# Editing an antibody Fv against a Campylobacter DUF1722 protein

The target is a DUF1722 domain-containing protein from Campylobacter sputorum, and the sequence used here may be just one domain of it. The site is a largely helical surface mixing hydrophobic and charged side chains.

Target sequence: MNVLKPLLNSSKHIWGYFKKQAKSNEKNKFFFLLSEYKLSKIHNIEIFCFLEQLLIMYPNEYLQNTSIFDYYKKINKRDFGTKS

Starting Fv: VH: EVQLVESGGGLVKPGGSLRLSCAASGYSYEYVFTHWVRQAPGKGLEWIGYISTYNSRAHYNEKFKTRFTISVDKAKNSAYLQMNSLRAEDTAVYYCTRTEGEISAFAYWGQGTLVTVSS VL: DIQMTQSPSSLSASVGDRVTITCRASEDILDYLAWYQQKPGKVPKLLIYDASNLLTGVPSRFSGTGSGTDYTLTISSLQPEDVATYFCQQDEELPLTFGQGTKLEIK

The two are predicted to dock like this:
Amino acid sequence: MNVLKPLLNSSKHIWGYFKKQAKSNEKNKFFFLLSEYKLSKIHNIEIFCFLEQLLIMYPNEYLQNTSIFDYYKKINKRDFGTKS
Amino acid sequence: EVQLVESGGGLVKPGGSLRLSCAASGYSYEYVFTHWVRQAPGKGLEWIGYISTYNSRAHYNEKFKTRFTISVDKAKNSAYLQMNSLRAEDTAVYYCTRTEGEISAFAYWGQGTLVTVSS
Amino acid sequence: DIQMTQSPSSLSASVGDRVTITCRASEDILDYLAWYQQKPGKVPKLLIYDASNLLTGVPSRFSGTGSGTDYTLTISSLQPEDVATYFCQQDEELPLTFGQGTKLEIK
């Protein structure tokens, strides 16, 4: 099962909550990271880190209650150790 | 509006080398992919590779990876295609292209530069 | 590598006709399909991205449909200025690949 494609779609869904509020450079950065992930098959840690930064800047109650960012943090800790 | 201009094409002998340039003008986005695509006379389109300005990494169609190198000069808002060990079948118009925001396809094309490889 | 096969290779149609051009991918490309128009002596021009999204400034007579491996470009009412070669292209997976093209002429 190719987990990369479902994660790509999930990233676009989360982005949808920000697209009206996001600035032009933030939109450009999101689609750049998405395309780099799709084409180069680099792990999508940067996409979710960026989306989490957007959630801090543009709070959204629905996203704050989702587990997707917690799941993402768990797999990153396993692969890259503790925090940044 | 972004405009792309290729240059550096010309006549070269088999086995020779040529460096193509792609100069971009207009508003420049920080997070840009620049691609190279070629079209042999009367033929279809063939993707060569791309470079990301974010990390300066290039990715190649395996067909060209040993002979062609893509690079970028952010200060000049330019990308380059270095072509070595040229063959007759490399005769084509060479285009640089860019994507724009959520449009993942080639929204911007230069006018192309002709490379002719013949004895 | 994902192979893109266009059908037909060429066609002739009359002004006002509905024209369809198909593109088949050798594997699922998840709607990451673009259509380009190349008029004689000109550079390619993007018409449609992500299978169905019409680029701003492209006439509304152009539309794209399809999913999975099968995609279609439709011109609802052919105009004289639509004489061109049309290419599909997938951008789901490297290497990026194009269909071989469909040459459209006016009868």

Binder residues carry H: for the heavy chain or L: for the light, and are numbered sequentially along each chain rather than by an antibody scheme. Target residues have no prefix. All structures and outcomes here are a computational model's picture of the interface, and none is a laboratory measurement.

At the start, the heavy chain lies along the helix from N28 to L39, with several aromatic rings around F32. The light chain holds K38 with L:Y32 and L:D91, and rests L:L94 against L39. Each candidate is compared with the reference, the best design so far.

## H:F33S + L:L30G

Predicted binding with H:F33S + L:L30G improves. In CDR-H1, the H:F33 ring lies against F32, S35 and E36, whereas serine only brushes F32 and E36. In CDR-L1, leucine and glycine alike just graze K5. Elsewhere, H:Y31 gains a hydrogen bond to K29.

Trimming side chains may let the loops settle more comfortably, though we cannot say which edit matters. Both carry forward into the new reference.

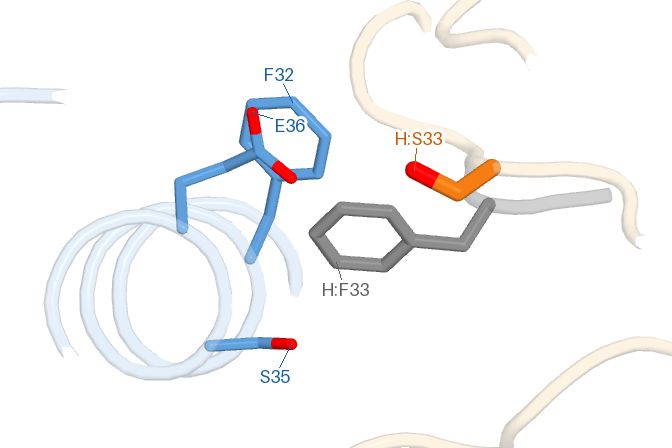
H:F33S beside target F32, S35 and E36, with the old side chain gray, the new one orange and target residues blue. Only one of the repeated predictions is pictured each time, with dashes for its possible hydrogen bonds; only those that persist from model to model count as bonds in the text.

## H:Y50F

Predicted affinity after H:Y50F is essentially unchanged. This CDR-H2 tyrosine hydrogen-bonds to E36 and leans on L39, while phenylalanine, lacking the hydroxyl, only skims E36 and S40. H:H59 moves from K41 to S40, where it forms a hydrogen bond, and H:Y31 loses its bond to K29. The new contacts may offset the lost ones. The reference keeps tyrosine.

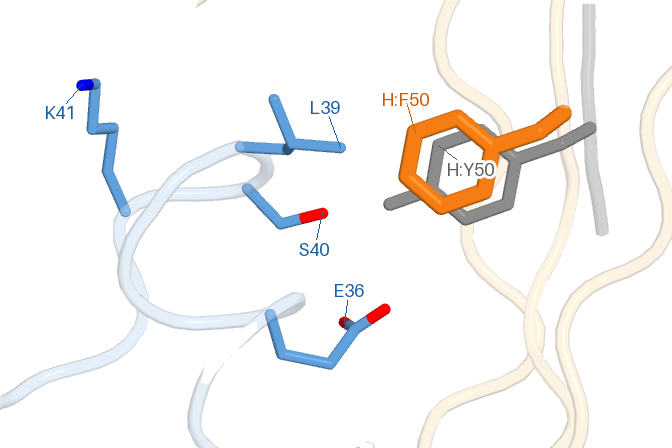
H:Y50F with target E36, L39, S40 and K41.

## H:G101Y + L:D91Q

Introduced into this binder, H:G101Y + L:D91Q is a predicted setback for binding. The CDR-H3 glycine hardly reaches F31, and tyrosine adds contact with K27 and N28. In CDR-L3, glutamine preserves the backbone hydrogen bond to K38 but, being neutral, gives up aspartate's salt bridge.

The cost could lie in the lost charge or in replacing a flexible glycine with a large ring. Neither edit is kept.

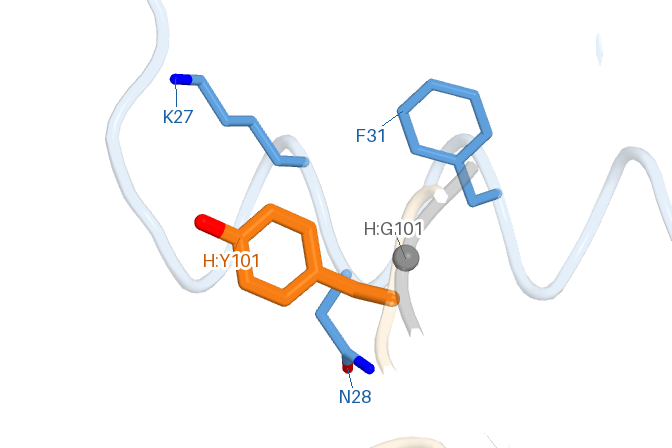
H:G101Y with target K27, N28 and F31.

## H:Y54N

Variant H:Y54N shows a gain in computed affinity. Asparagine sits against F32 just as the CDR-H2 tyrosine does, so that contact does not need a ring. H:H59 shifts from K41 to S40, and H:Y50 comes away from L39. A compact polar residue may suit this loop better, but the contacts give no clear explanation. H:Y54N joins the reference.

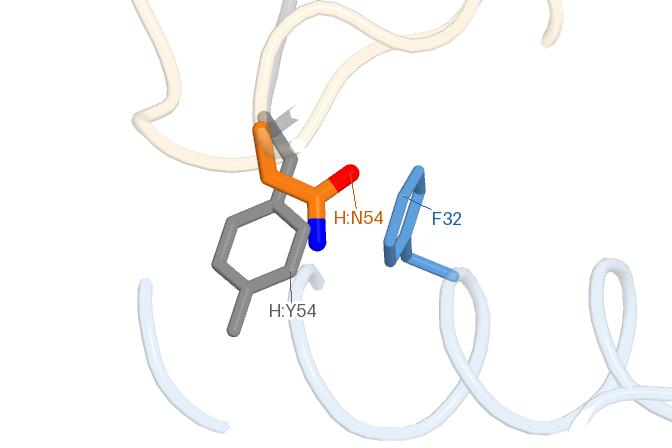
H:Y54N next to target F32.

## L:Y32F

Binding with L:Y32F is predicted to hold. The CDR-L1 ring stays against K38 and, without its hydroxyl, also reaches L8. Next door, L:D31 forms a salt bridge with K5. These additions bring no clear advantage, and the reference is unchanged.

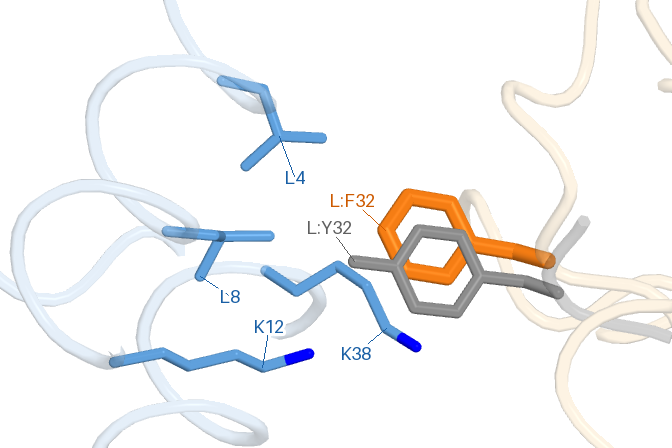
L:Y32F with target L4, L8, K12 and K38.

## L:E92L

Modelled affinity after L:E92L is improved. The CDR-L3 glutamate makes only glancing contact with L4, K38 and L39, whereas leucine settles against M1. L:Y32 now reaches L8 and H:Y50 returns to L39, while H:Y29 leaves N25 and H:Y31 loses its hydrogen bond to K29.

M1 and L4 offer a nonpolar surface, which probably suits leucine better than a carboxylate that prefers water. The edit carries forward.

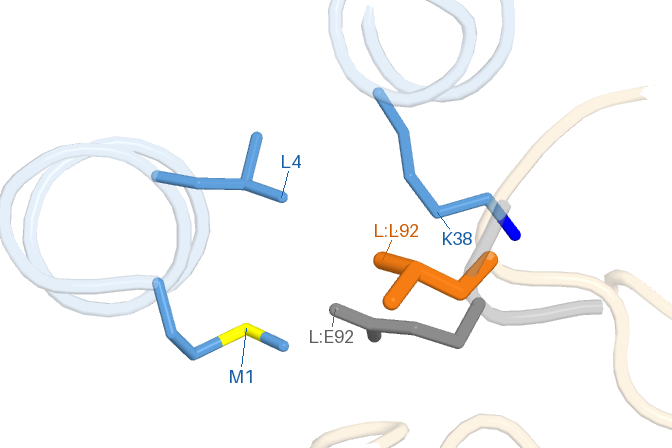
L:E92L with target M1, L4 and K38.

## H:Y31F + L:Y32F

In this binder, H:Y31F + L:Y32F is a predicted improvement for binding. H:F31, in CDR-H1, keeps the tyrosine's contacts with K29 and F32. L:F32 retains L8 and K38 and extends to L4 and K5. H:H59 gains a hydrogen bond to S40, and H:Y50 slips off L39.

Plain rings plausibly suit these hydrophobic residues and the aliphatic stems of the lysines. L:Y32F alone was neutral, but that was before L:E92L, so we cannot assign the gain to H:Y31F. Both enter the reference.

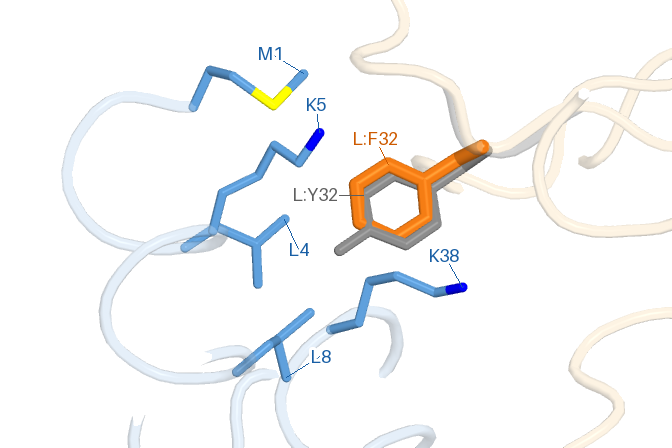
L:Y32F with target M1, L4, K5, L8 and K38.

## H:V32T

Variant H:V32T shows no real change in predicted affinity. Valine and threonine have nearly the same shape, and at this CDR-H1 position each only grazes target F32, so the added hydroxyl seems to have little to do. Valine stays.

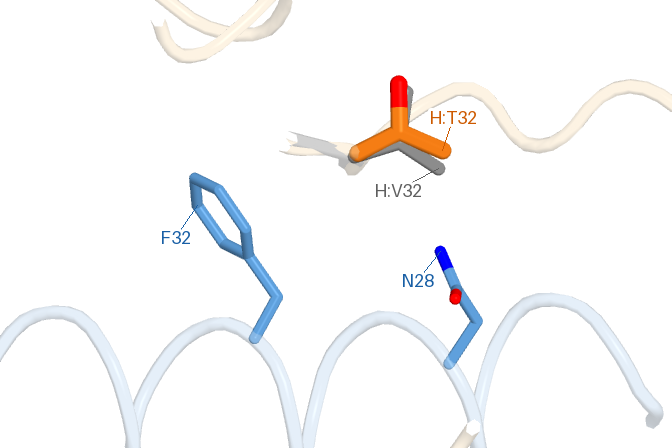
H:V32T near target N28 and F32.

## H:S104P + L:G30K

Predicted binding with H:S104P + L:G30K worsens. In CDR-H3, proline is as marginal to K38 as serine. In this reference, L:G30 makes a backbone hydrogen bond to K5, which lysine trades for simple packing. H:H59 loses its bond to S40 and meets K41, while H:Y50 regains L39.

Placing a positive charge beside K5 could be unfavorable, and proline could constrain CDR-H3, but the pair does not separate these effects. Both are dropped.

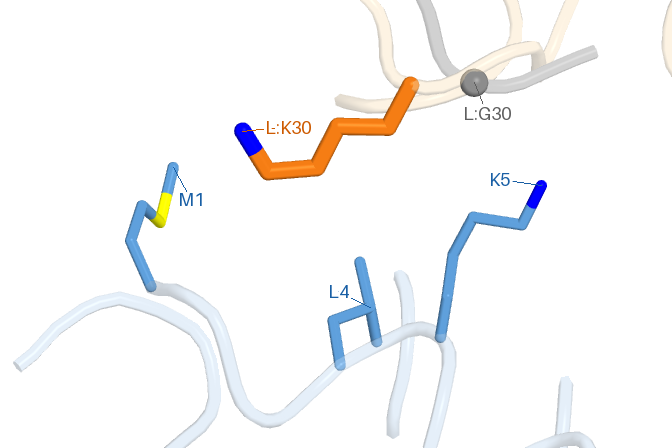
L:G30K with target M1, L4 and K5.

## H:S104T

Computed affinity after H:S104T is about the same. Threonine, like serine, sits at the fringe of K38, and its extra methyl finds no new partner. The reference keeps serine.

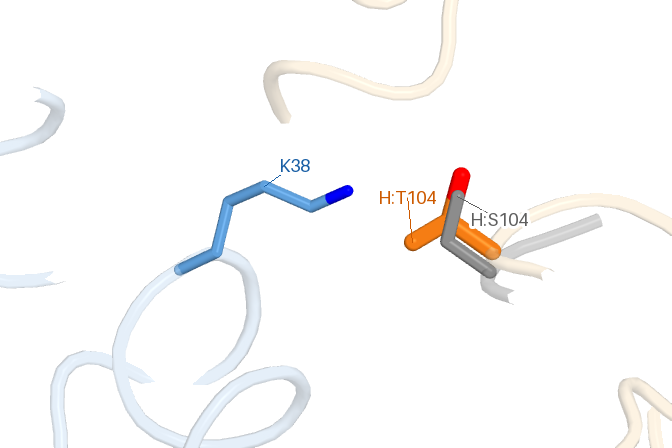
H:S104T near target K38.

## H:S33Y

Introduced here, H:S33Y is a large setback for predicted binding. Serine lightly touches F32 and E36, but with tyrosine the model cannot place the binder reliably, so there are no new contacts to interpret.

Crowding against the helix is a reasonable guess. The starting design accommodated phenylalanine here, however, so the extra hydroxyl or the since-edited surroundings may matter as well as bulk. Serine stays.

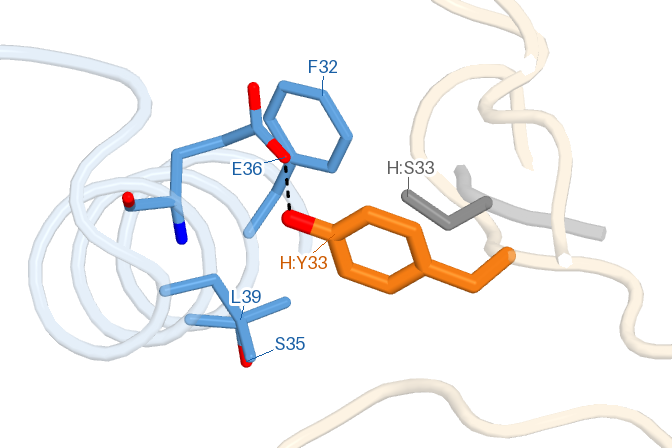
H:S33Y with target F32, S35, E36 and L39.

## L:D91E

Variant L:D91E leaves modelled affinity essentially where it is. Glutamate keeps the negative charge and the backbone hydrogen bond to K38, but the longer side chain loses the salt bridge. That bridge therefore looks dispensable, at least with an acid still nearby, which cautions against blaming it alone for the result of H:G101Y + L:D91Q. Aspartate remains.

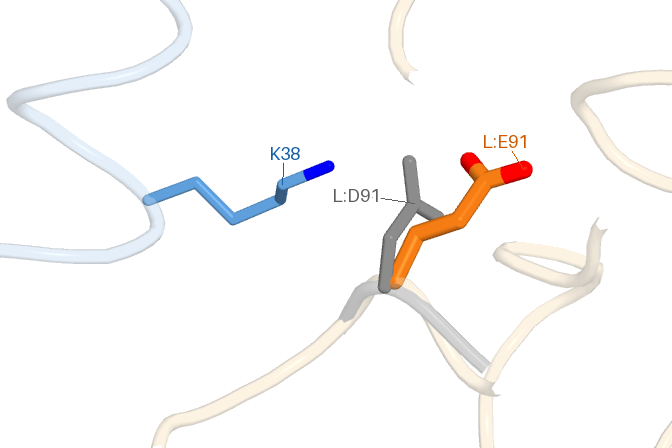
L:D91E beside target K38.

## H:N54S + L:F32W

Binding with H:N54S + L:F32W is predicted to worsen sharply. Serine retains asparagine's contact with target F32. Tryptophan keeps L8 and K38 but loses L4 and K5.

The larger indole may fit poorly where phenylalanine spans these residues. Still, tyrosine also missed L4 and K5 without such a penalty, and a contribution from serine cannot be excluded. Neither edit is kept.

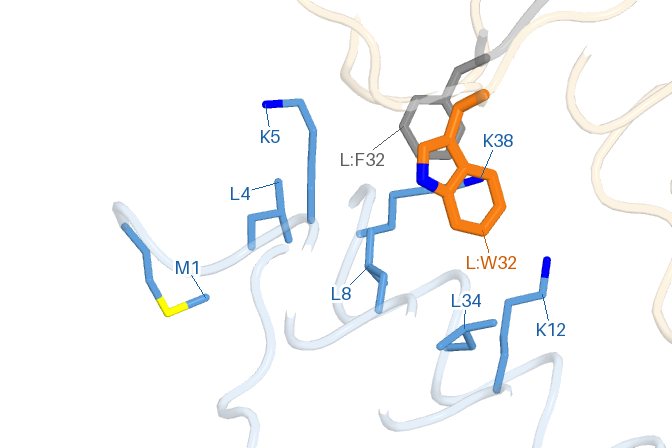
L:F32W with target M1, L4, K5, L8, K12, L34 and K38.

## H:T53H

Predicted affinity after H:T53H is improved. Neither threonine nor histidine makes lasting contact with the target from this CDR-H2 position, but the neighboring H:S52 gains a hydrogen bond to E36. The effect is presumably indirect, with histidine adjusting the loop so that the serine meets the carboxylate. H:T53H joins the reference.

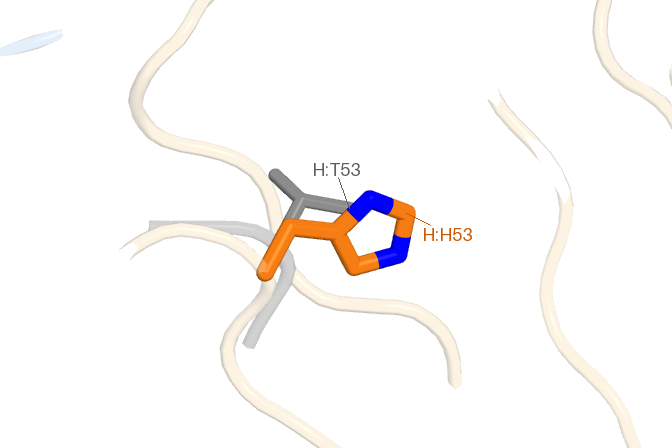
H:T53H, with no target residue close enough to be drawn.

## L:I29V

In this binder, L:I29V is a neutral change for predicted binding. Both CDR-L1 side chains make only faint contact with M1, so removing one carbon apparently matters little. Isoleucine stays.

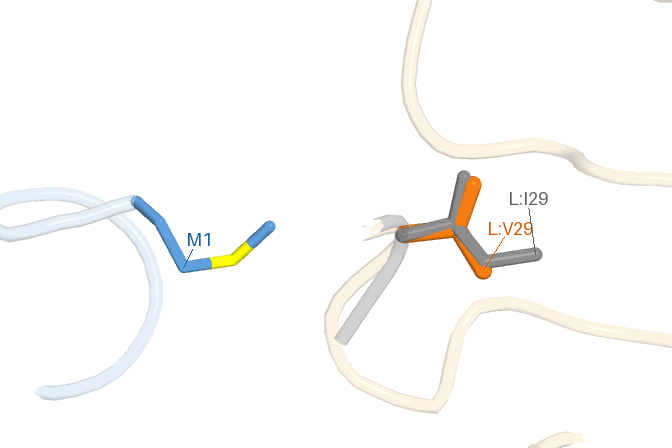
L:I29V near target M1.

## The resulting design

The best design overall carries H:Y31F + H:F33S + H:T53H + H:Y54N + L:L30G + L:Y32F + L:E92L. Its predicted binding is far better than that of the starting Fv, and its interface is modelled with confidence.

Final Fv: VH: EVQLVESGGGLVKPGGSLRLSCAASGYSYEFVSTHWVRQAPGKGLEWIGYISHNNSRAHYNEKFKTRFTISVDKAKNSAYLQMNSLRAEDTAVYYCTRTEGEISAFAYWGQGTLVTVSS VL: DIQMTQSPSSLSASVGDRVTITCRASEDIGDFLAWYQQKPGKVPKLLIYDASNLLTGVPSRFSGTGSGTDYTLTISSLQPEDVATYFCQQDLELPLTFGQGTKLEIK

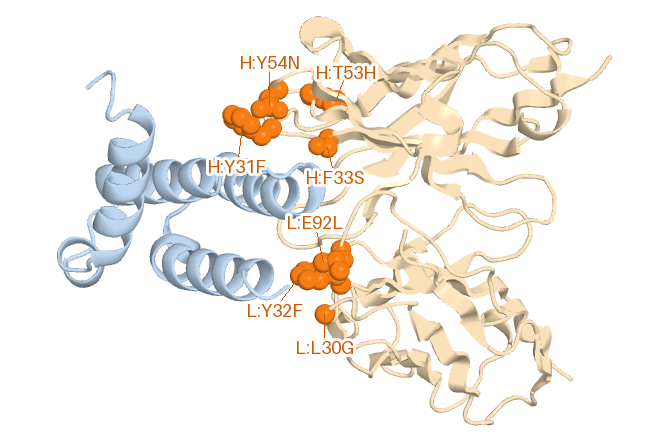
The final complex, with the target pale blue, the binder pale orange and side chains that differ from the start as orange spheres.

## What this target wants

On the heavy-chain side, the predictions favor surrounding target F32 with a ring at H:31 and compact polar residues at H:52 and H:54, while keeping H:33 small. H:Y29 covers S24, N25 and N28, and H:E102 lies against target F31. Hydrogen-bonding side chains meet the polar residues: H:Y50 and H:S52 at E36, and H:H59 at S40, although the H:Y50 hydroxyl appears optional. Histidine at H:53 is favored even without touching the target.

On the light-chain side, they favor nonpolar side chains: leucine at L:92 against M1, phenylalanine at L:32 across L4, K5, L8 and K38, and the original L:L94 against L39. Glycine at L:30 makes a backbone hydrogen bond to K5, and either acid at L:91 serves K38. Conservative swaps at H:32, H:104 and L:29 make little difference.

The clearest things to avoid, by these predictions, are tyrosine at H:33 and the pair H:N54S + L:F32W. H:G101Y + L:D91Q and H:S104P + L:G30K are also disfavored, though in each pair the responsible edit remains uncertain.